Q: The target is a bacterial protein of the DUF6915 family, and the binder is an antibody Fv.

Target sequence: MHTFKHAVSSAKRFGGNPQDYQEIHNWFDASKEFFADFRHRALRHHSQGIFEAERIFGITIINSEGKDVPVRYIGEQHVREDCGGFIPTVSDWLRHIRREHWMSKGYEL

Starting design: VH: EVQLQESGTELVKPGASVKISCKASGYTFTKDLVHWVKQRPEQGLEWIGYIRRDTGTTKYNEKFKVKATLTADQSSSTAYMQLNSLTSEDSAVYFCKRDVLGQNNKRYWGQGTTLTVSS VL: DIELTQSPSSLSASLGGKVTITCKASQDIKNWLGWYQHKPGKGPRLLIHYAELSAPGIPSRFRGSGSGRDYSFSISNLEGGDIATYYCLQTENGGTFGGGTKLEIK

The two are predicted to dock like this:
């Protein structure tokens, strides 16, 4: 889903204007700069990414109607809209990662 | 270092009008809501309305829709509330509150303006 | 307009004790409710927003809860600095304050 469509969806759910939410949705999709396809979502479209959004943007933002909108709920909306209603964990994204020898430096036995 | 400076204390006669100001210092930021709140000792706090300074968009408590007019001056970082047809019921402390839109929940309160309406 | 019924209007409690204040809305306000502390000569201070989330820098002894029309606020381990009037504020549509609760500590 395009980031502006996510922002419009946020405004319908929480009030205010799409511009109130655009920067948060841009952050979730900024990983497109690393991957041209859906795999970019493995970087931020998960529960840990939603907690990271809280660290960056705060627990709430003030929208153009003066509401304190929880950033977690905005993040959950974005991830659910892109992941078929599901909020994956990082482990869900990594479950089938191929092990390469360089990955385990410091964990080798 | 951000401060909101309201108008000083006002003593006015019934039937007059008054214009209370709320000026921000310490920054020149652009997207905020300026709310106005009335405080009377026995009636507590009442929300009057807000103005979005960059667009001029207003929202009023229905109780105050005729009594109050909210305006803003973009060039001076100042918001105004005009109260008309003053009566003793308008005697109160009036606070402005600025909500800076966006991240990290920045909000600031003025010190209050005491309005006394007496003959 | 949305009305808020805040109870009680006043409280007296001991240092180190706990108090609870309630706020009932005339309609569902979808957790768009905050709790404010107001001391004479100062602007109101936001303690809790979105019914249950602490504002920045607010100690965990201030707690909010509730949903729909029914909301609660508590202060535990009461300190002398907690003497104030407390208000709920709905922001679902515009704004409405509750009637306030004056807290005294004996």
């Amino acid at each position: 889903m395009h980031t502006f469509k996510h922002a419009v969806s946020s405004a319908k759910r929480f009030g205010g204007n799409p511009q109130d939410y655009q920067e948060i949705h841009n952050w979730f999709d900024a990983s497109k700069e690393f991957f041209a396809d859906f795999r970019h979502r493995a970087l931020r479209h998960h529960s840990q990414g939603i907690f990271e959004a809280e660290r960056i943007f705060g627990i709430t933002i003030i929208n153009s109607e003066g509401k304190d909108v929880p950033v977690r709920y905005i993040g959950e909306q974005h991830v659910r809209e892109d992941c078929g209603g599901f909020i994956p964990t990082v482990s869900d994204w990594l479950r089938h990662i191929r092990r390469e020898h360089w990955m385990s430096k410091g964990y080798e036995l | 270092e951000v401060q909101l400076q309201e108008s000083g204390t006002e003593l006015v006669k019934p039937g007059a009008s008054v214009k209370i100001s709320c000026k921000a210092s310490g920054y020149t930021f652009t997207k905020d809501l300026v709310h106005w709140v009335k405080q009377r000792p026995e009636q507590g706090l009442e929300w009057i309305g807000y103005i979005r300074r960059d667009t001029g968009t207003t929202k009023y408590n229905e109780k105050f829709k005729v009594k109050a007019t909210l305006t803003a001056d973009q060039s001076s970082s100042t918001a105004y509330m005009q109260l008309n047809s003053l009566t003793s019921e308008d005697s109160a402390v009036y606070f402005c509150k600025r909500d800076v839109l966006g991240q990290n929940n920045k909000r600031y309160w003025g010190q209050g303006t005491t309005l006394t309406v007496s003959s | 307009d949305i009305e808020l019924t805040q109870s009680p209007s006043s409280l007296s409690a001991s240092l180190g004790g706990k108090v609870t204040i309630t706020c009932k809305a005339s309609q569902d306000i979808k957790n768009w409710l905050g709790w404010y502390q107001h001391k004479p000569g100062k602007g109101p201070r936001l303690l809790i927003h979105y019914a249950e989330l602490s504002a920045p820098g607010i100690p965990s002894r201030f707690r909010g809860s509730g949903s729909g029309r029914d909301y609660s606020f508590s202060i535990s381990n009461l300190e002398g600095g907690d003497i104030a009037t407390y208000y709920c504020l709905q922001t679902e549509n515009g704004g409405t304050f509750g009637g306030g609760t004056k807290l005294e500590i004996k």

Where on the target does the antibody sit?

A: All structures and binding effects here are predicted by computation, not measured in a laboratory. The site centers on the target's strands and loops from Gly58 to Pro70, bordered by helix residues such as Phe14, Asp20, Phe57 and Tyr73. H: and L: mark the antibody's heavy and light chains, and unprefixed residues belong to the target. Numbering is sequential along each chain.

At the start, CDR-H3 gathers around Ile62 and makes a backbone hydrogen bond to it through H:Gly102. H:Arg107 forms a salt bridge with Asp68, as L:Glu92 does with Lys67, while L:Tyr50 rests against Pro70 and Tyr73. Each candidate is made from and compared with the best design so far, called the parent.

Q: What does H:L101F do in CDR-H3?

A: It is predicted to diminish binding. H:Leu101 lies against Ile62 and Ser64, and phenylalanine keeps both contacts while adding Asn63. The broad, rigid ring may fit this spot less well than an aliphatic chain, despite its extra reach. The starting design remains the parent.

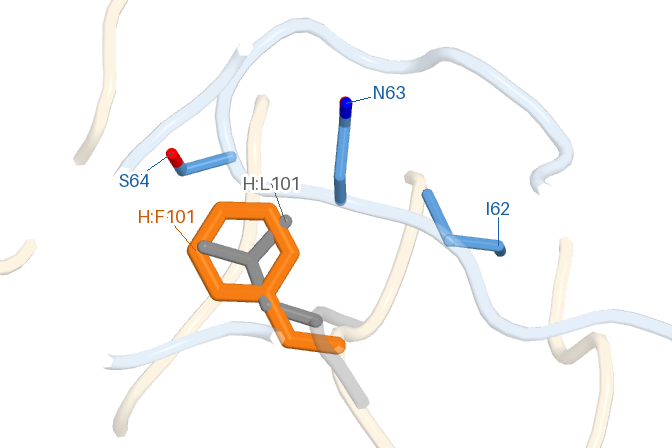
H:L101F is shown beside target Ile62, Asn63 and Ser64, with the old side chain gray, the new one orange and target residues blue. The close-ups each come from a single predicted structure, whose polar contacts are dashed; some don't hold up in repeat predictions, and the text doesn't count them.

Q: How about L:L53Y in CDR-L2?

A: This replacement is computed to be unfavorable, so leucine stays. L:Leu53 touches Pro70, and tyrosine extends to Ile59 as well. Both are reasonable nonpolar partners for a ring, so the contacts do not explain the setback.

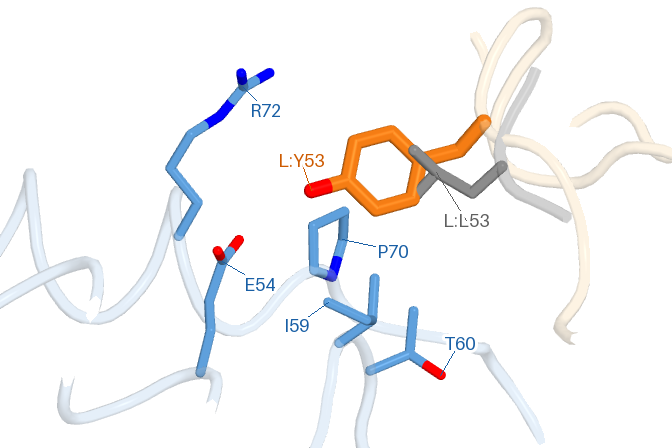
L:L53Y appears with nearby target residues, including Ile59, Thr60 and Pro70.

Q: What happens with H:L33M/L101S/N105H, spanning CDR-H1 and CDR-H3?

A: The combination is predicted to diminish binding sharply and is dropped. In the parent, H:Leu33 meets Glu65, H:Leu101 covers Ile62 and Ser64, and H:Asn105 touches Ile62 and hydrogen-bonds to Thr60. The candidate cannot be placed reliably on the target, so its contacts are unknown. Losing nonpolar cover over Ile62 could matter, but no single replacement can be blamed.

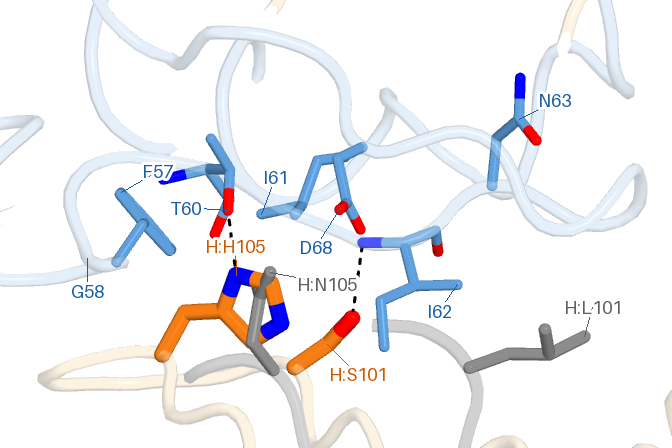
H:L101S/N105H is shown near target residues including Thr60, Ile62 and Asn63.

Q: And H:R52L in CDR-H2?

A: It is predicted to boost binding, and this candidate becomes the parent. H:Arg52 only grazes Asn17 and Ser64, whereas leucine settles against Ser64. A compact, uncharged side chain may suit this loop better than a long, charged one with no salt-bridge partner on the target. Elsewhere, L:Trp32 gains contact with Pro70, and L:Glu92 loses its salt bridge to Lys67.

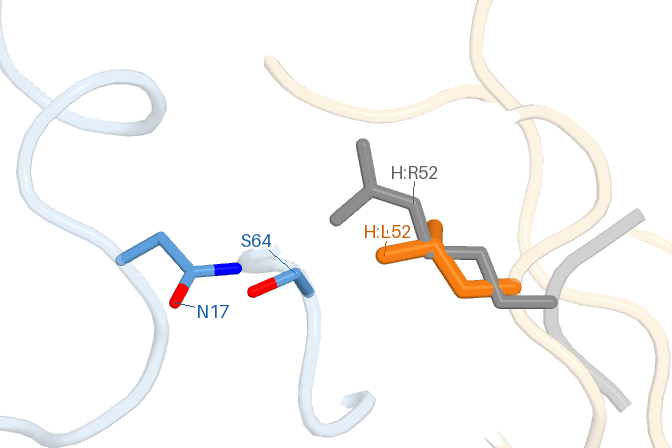
H:R52L is drawn with target Asn17 and Ser64.

Q: What comes of L:W32Y in CDR-L1?

A: The replacement is computed to be favorable and is carried forward. L:Trp32 spreads across Phe14, Lys67, Val69 and Pro70. Tyrosine retains only Lys67, but the salt bridge from L:Glu92 to that lysine returns. The smaller ring may support the lysine's hydrocarbon stem while letting its charged tip reach the glutamate.

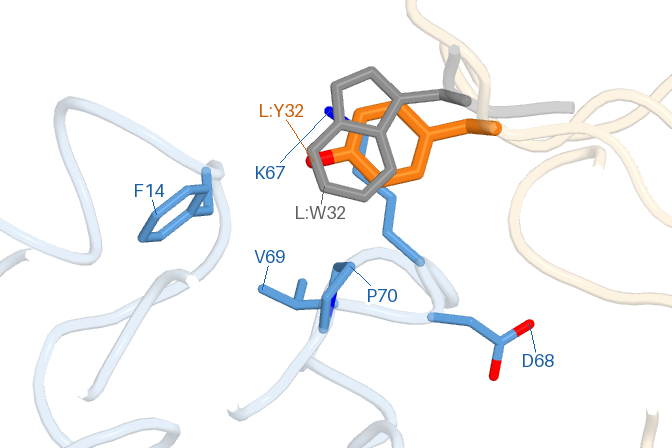
L:W32Y is shown among target Phe14, Lys67, Asp68, Val69 and Pro70.

Q: How does H:D99E/L101I/N104Y fare, all within CDR-H3?

A: Together these are predicted to boost binding, and all three enter the parent. H:Glu99 maintains the aspartate's contact with Ile62. H:Ile101 keeps Ser64 but trades Ile62 for Asp20 and Asn63. H:Asn104, by now just brushing Phe57 and Gly58, gives way to a tyrosine lying along Gly58, Ile59 and Thr60.

H:Gln103 also gains a backbone hydrogen bond with Ile62, and the framework residue L:His49 reaches Ile59. The loop may sit better along the target strand, though this candidate cannot show which replacement is responsible.

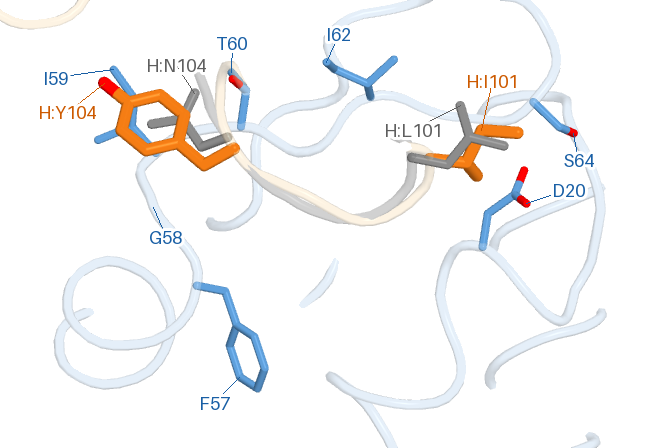
H:L101I/N104Y appears with target residues including Asp20, Gly58, Ile59, Thr60 and Ser64.

Q: Back in CDR-H2, what about H:L52F?

A: It is computed to be strongly unfavorable, and leucine is retained. Phenylalanine still meets Ser64, but the antibody shifts on the target. H:Leu33 loses Ser64, H:Tyr50 loses Glu65 and H:Ile101 moves from Asp20 to Ile62. New hydrogen bonds, from L:Tyr32 to the Phe14 backbone and from L:Glu52 to Tyr73, apparently do not compensate. The ring may be too bulky for the parent's arrangement.

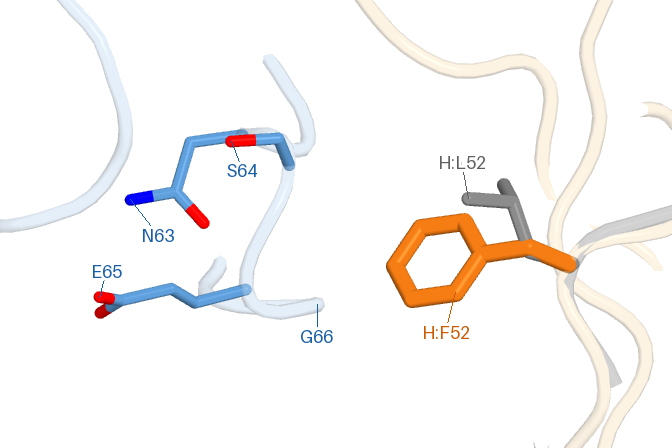
H:L52F is shown by target Asn63, Ser64, Glu65 and Gly66, with the earlier binder superimposed on the new pose.

Q: What is the result of H:L52Y/N105I together with L:Y32V?

A: This candidate is predicted to diminish binding greatly, so the parent stands. Beforehand, H:Leu52 rests on Ser64, H:Asn105 skims Ile62 and L:Tyr32 lies against Lys67. Afterward, no dependable arrangement of the complex emerges. Tyrosine at H:52 may share phenylalanine's difficulty, but the effects of the three replacements cannot be separated.

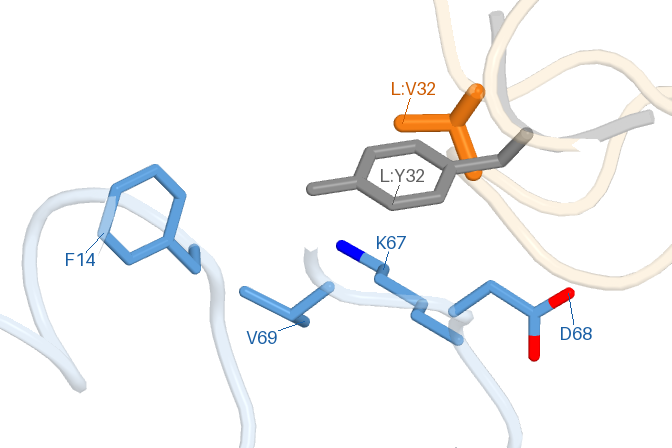
L:Y32V is drawn with target Phe14, Lys67, Asp68 and Val69.

Q: What does H:I101M do?

A: It is computed to be about neutral, and isoleucine stays. Methionine keeps Ser64 while giving up Asp20 and Asn63. That suggests those contacts are dispensable when a nonpolar, nonaromatic side chain of similar size fills the position.

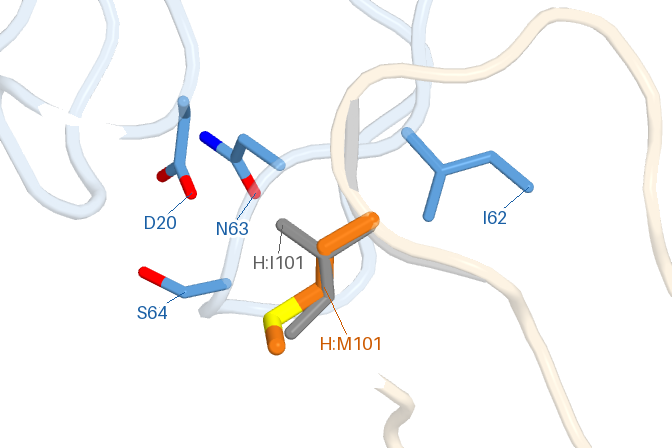
H:I101M is shown beside target Asp20, Ile62, Asn63 and Ser64.

Q: And L:T91K in CDR-L3?

A: Predicted binding is essentially unchanged, so the replacement is not kept. L:Thr91 has only glancing contact with Glu65, Gly66 and Lys67, while lysine hydrogen-bonds to the Gly66 backbone. The cost of restraining a flexible, charged side chain and removing some of its water may cancel that gain.

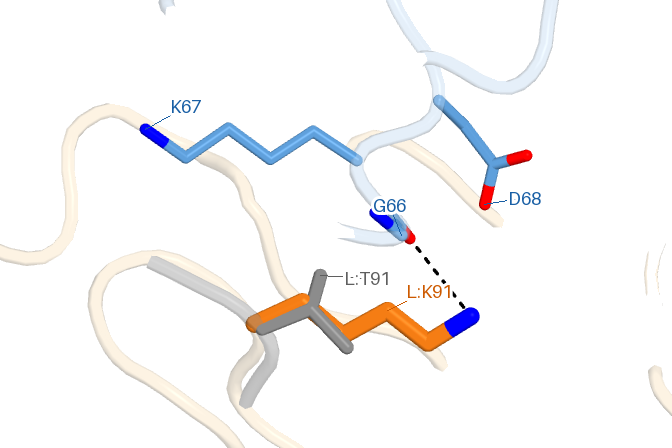
L:T91K appears next to target Gly66, Lys67 and Asp68.

Q: How does H:I101N turn out?

A: It is predicted to diminish binding severely and is set aside. Isoleucine's contacts with Asp20, Asn63 and Ser64 disappear, and asparagine instead meets Ile61 and Ile62, hydrogen-bonding to the latter's backbone. The antibody repositions: H:Leu52 leaves Ser64, H:Leu33 moves from Ser64 to Ile62 and Gly66, and H:Tyr50 swaps its packing against Glu65 for a hydrogen bond to that residue's backbone. An aliphatic side chain at H:101 seems to help seat the heavy chain around Ser64.

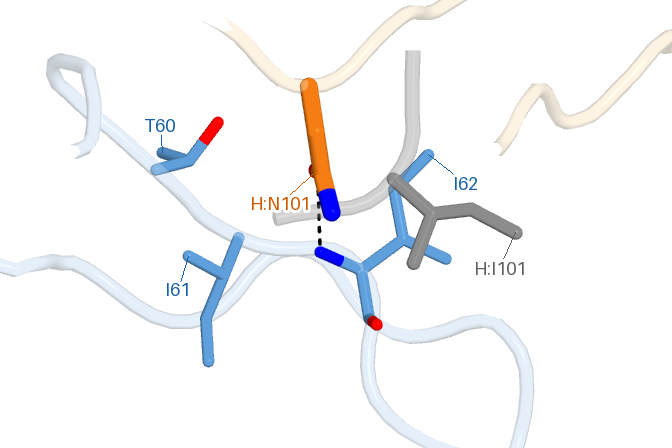
H:I101N is shown with target Thr60, Ile61 and Ile62, with the earlier binder overlaid on the new pose.

Q: What about its neighbor, with H:G102N?

A: The computed effect is roughly neutral, and the parent keeps glycine. Asparagine preserves the backbone hydrogen bond with Ile62, touches Asp20 and hydrogen-bonds to Glu23. These added polar contacts may do little more than replace interactions with water.

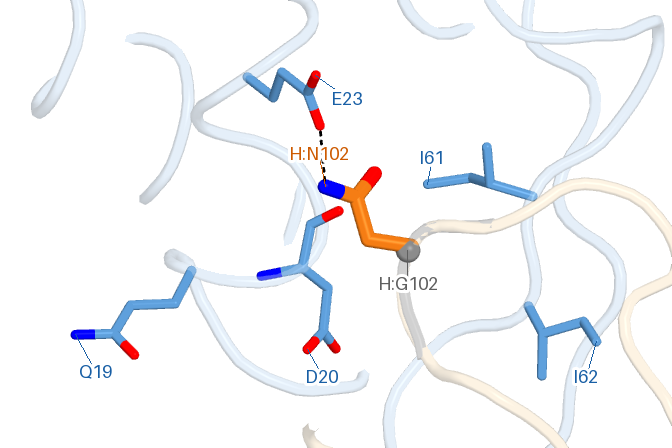
H:G102N is drawn among target Gln19, Asp20, Glu23, Ile61 and Ile62.

Q: Further along CDR-H3, what follows from H:K106L?

A: This one is computed to be unfavorable, so lysine remains. Both side chains make only marginal contact with Ile62, which leaves the result unexplained by the interface.

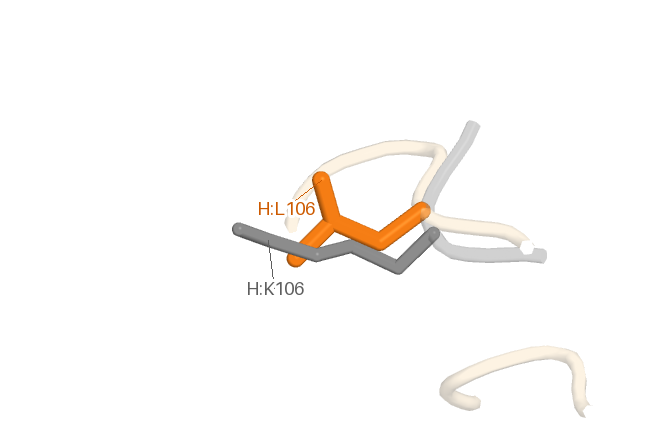
H:K106L is shown with no target residue near enough to draw.

Q: How does H:Y104G compare with the parent?

A: It is predicted to leave binding about the same and is not adopted. Tyrosine's packing along Gly58, Ile59 and Thr60 is lost, as is the backbone hydrogen bond between H:Gln103 and Ile62. In exchange, glycine forms a backbone hydrogen bond with Phe57, H:Asn105 hydrogen-bonds to Thr60 and L:Leu53 meets Pro70. The interface seems able to adjust to the missing ring.

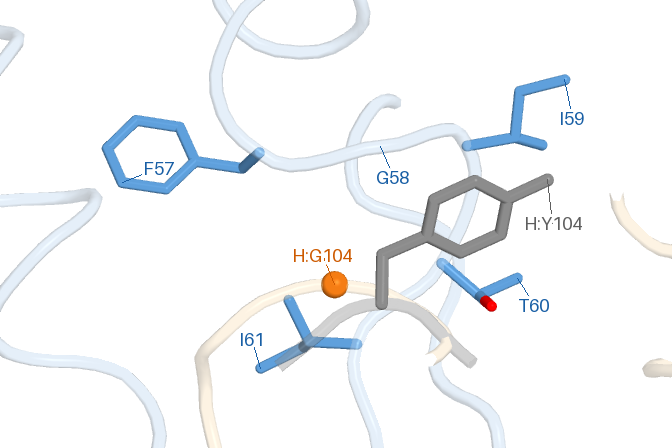
H:Y104G appears alongside the target stretch from Phe57 to Ile61.

Q: And H:Y104N, which restores the starting residue?

A: That too is computed to be about neutral, leaving tyrosine in place. Asparagine keeps Gly58, gives up Ile59 and hydrogen-bonds to both the backbone and side chain of Thr60. Since this reversal changes little, the earlier gain from H:D99E/L101I/N104Y probably owes more to one or both of the other replacements.

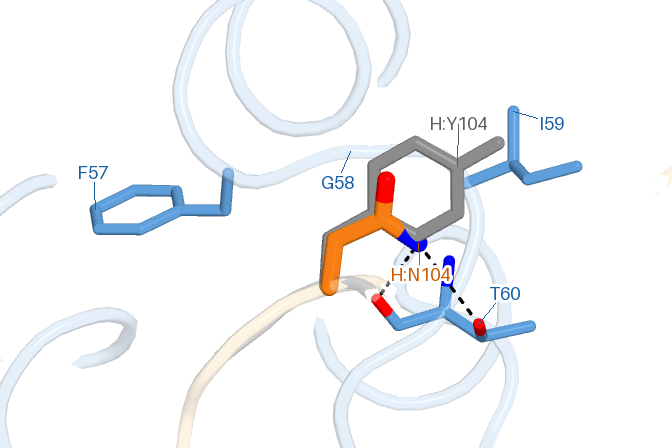
H:Y104N is shown with target Phe57, Gly58, Ile59 and Thr60.

Q: What does L:S54R do in CDR-L2?

A: No appreciable change in binding is predicted, and serine stays. Either residue merely skirts Ile59, so the position probably lies too far toward the rim for added length or charge to count.

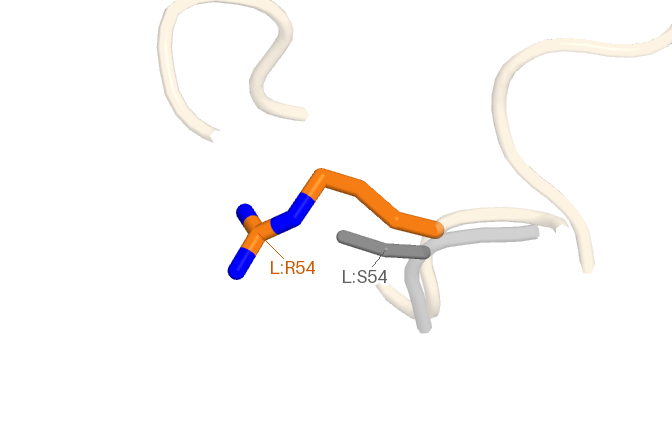
L:S54R is shown without target residues, as none lies close enough.

Q: What happens with L:T91Y?

A: It is computed to be highly unfavorable and is discarded. Where threonine lightly brushes Glu65 through Lys67, tyrosine presses against Lys67 and Asp68 and hydrogen-bonds to the aspartate. L:His49 also gains a hydrogen bond to Asp68, but loses its Ile59 contact and its hydrogen bond to Thr60. Because flexible lysine is tolerated at L:91, the rigid ring may be what disturbs the neighboring contacts.

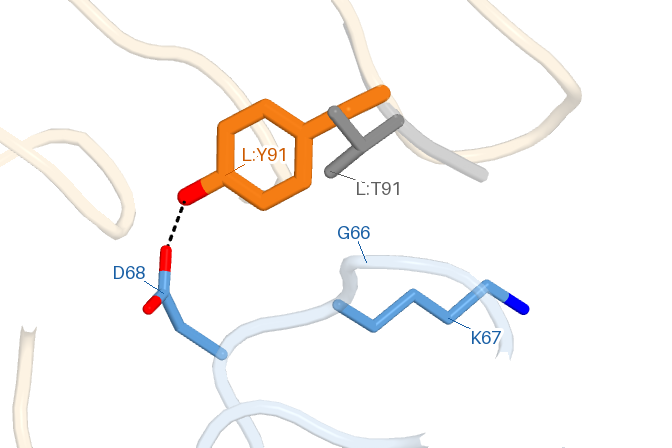
L:T91Y is drawn beside target Gly66, Lys67 and Asp68.

Q: Which design is best overall?

A: It is the one carrying H:R52L/D99E/L101I/N104Y and L:W32Y, which together are predicted to boost binding greatly over the start.

Final design: VH: EVQLQESGTELVKPGASVKISCKASGYTFTKDLVHWVKQRPEQGLEWIGYILRDTGTTKYNEKFKVKATLTADQSSSTAYMQLNSLTSEDSAVYFCKREVIGQYNKRYWGQGTTLTVSS VL: DIELTQSPSSLSASLGGKVTITCKASQDIKNYLGWYQHKPGKGPRLLIHYAELSAPGIPSRFRGSGSGRDYSFSISNLEGGDIATYYCLQTENGGTFGGGTKLEIK

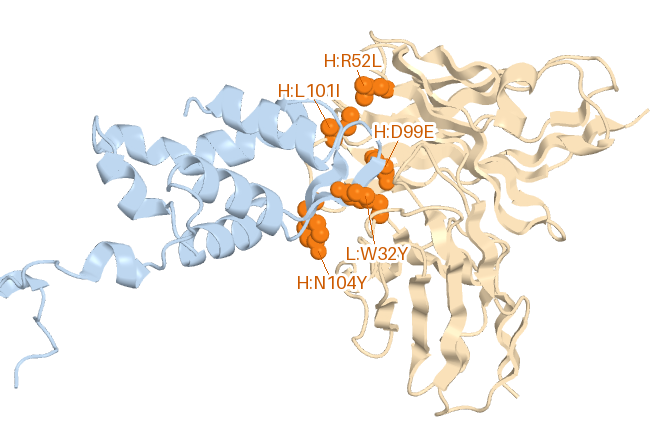
The whole final complex is shown with the target pale blue, the binder pale orange and the side chains that differ from the start as orange spheres.

Q: So what does this target want from a binder?

A: The predictions favor a CDR-H3 that follows the target strand, with H:Gly102 and H:Gln103 making backbone hydrogen bonds to Ile62 and H:Glu99 resting against it. Around Ser64, next to H:Leu33, they favor medium-sized aliphatic side chains: leucine at H:52, and isoleucine or methionine at H:101.

The target's charged residues are met by opposite charges, Asp68 by H:Arg107 and Lys67 by L:Glu92, with tyrosine preferred over tryptophan at L:32. L:His49 covers Ile59, Thr60 and Asp68, and L:Tyr50 covers Pro70 and Tyr73, although no candidate replaces these two residues or the salt-bridge partners.

The predictions argue against an aromatic ring at H:52, phenylalanine or asparagine at H:101, tyrosine at L:53 or L:91, and leucine at H:106. H:102, H:104 and L:54 accept the replacements tried with little effect. Extra contacts alone are a poor guide here, and the predictions tend to favor side chains that fit without displacing their neighbors.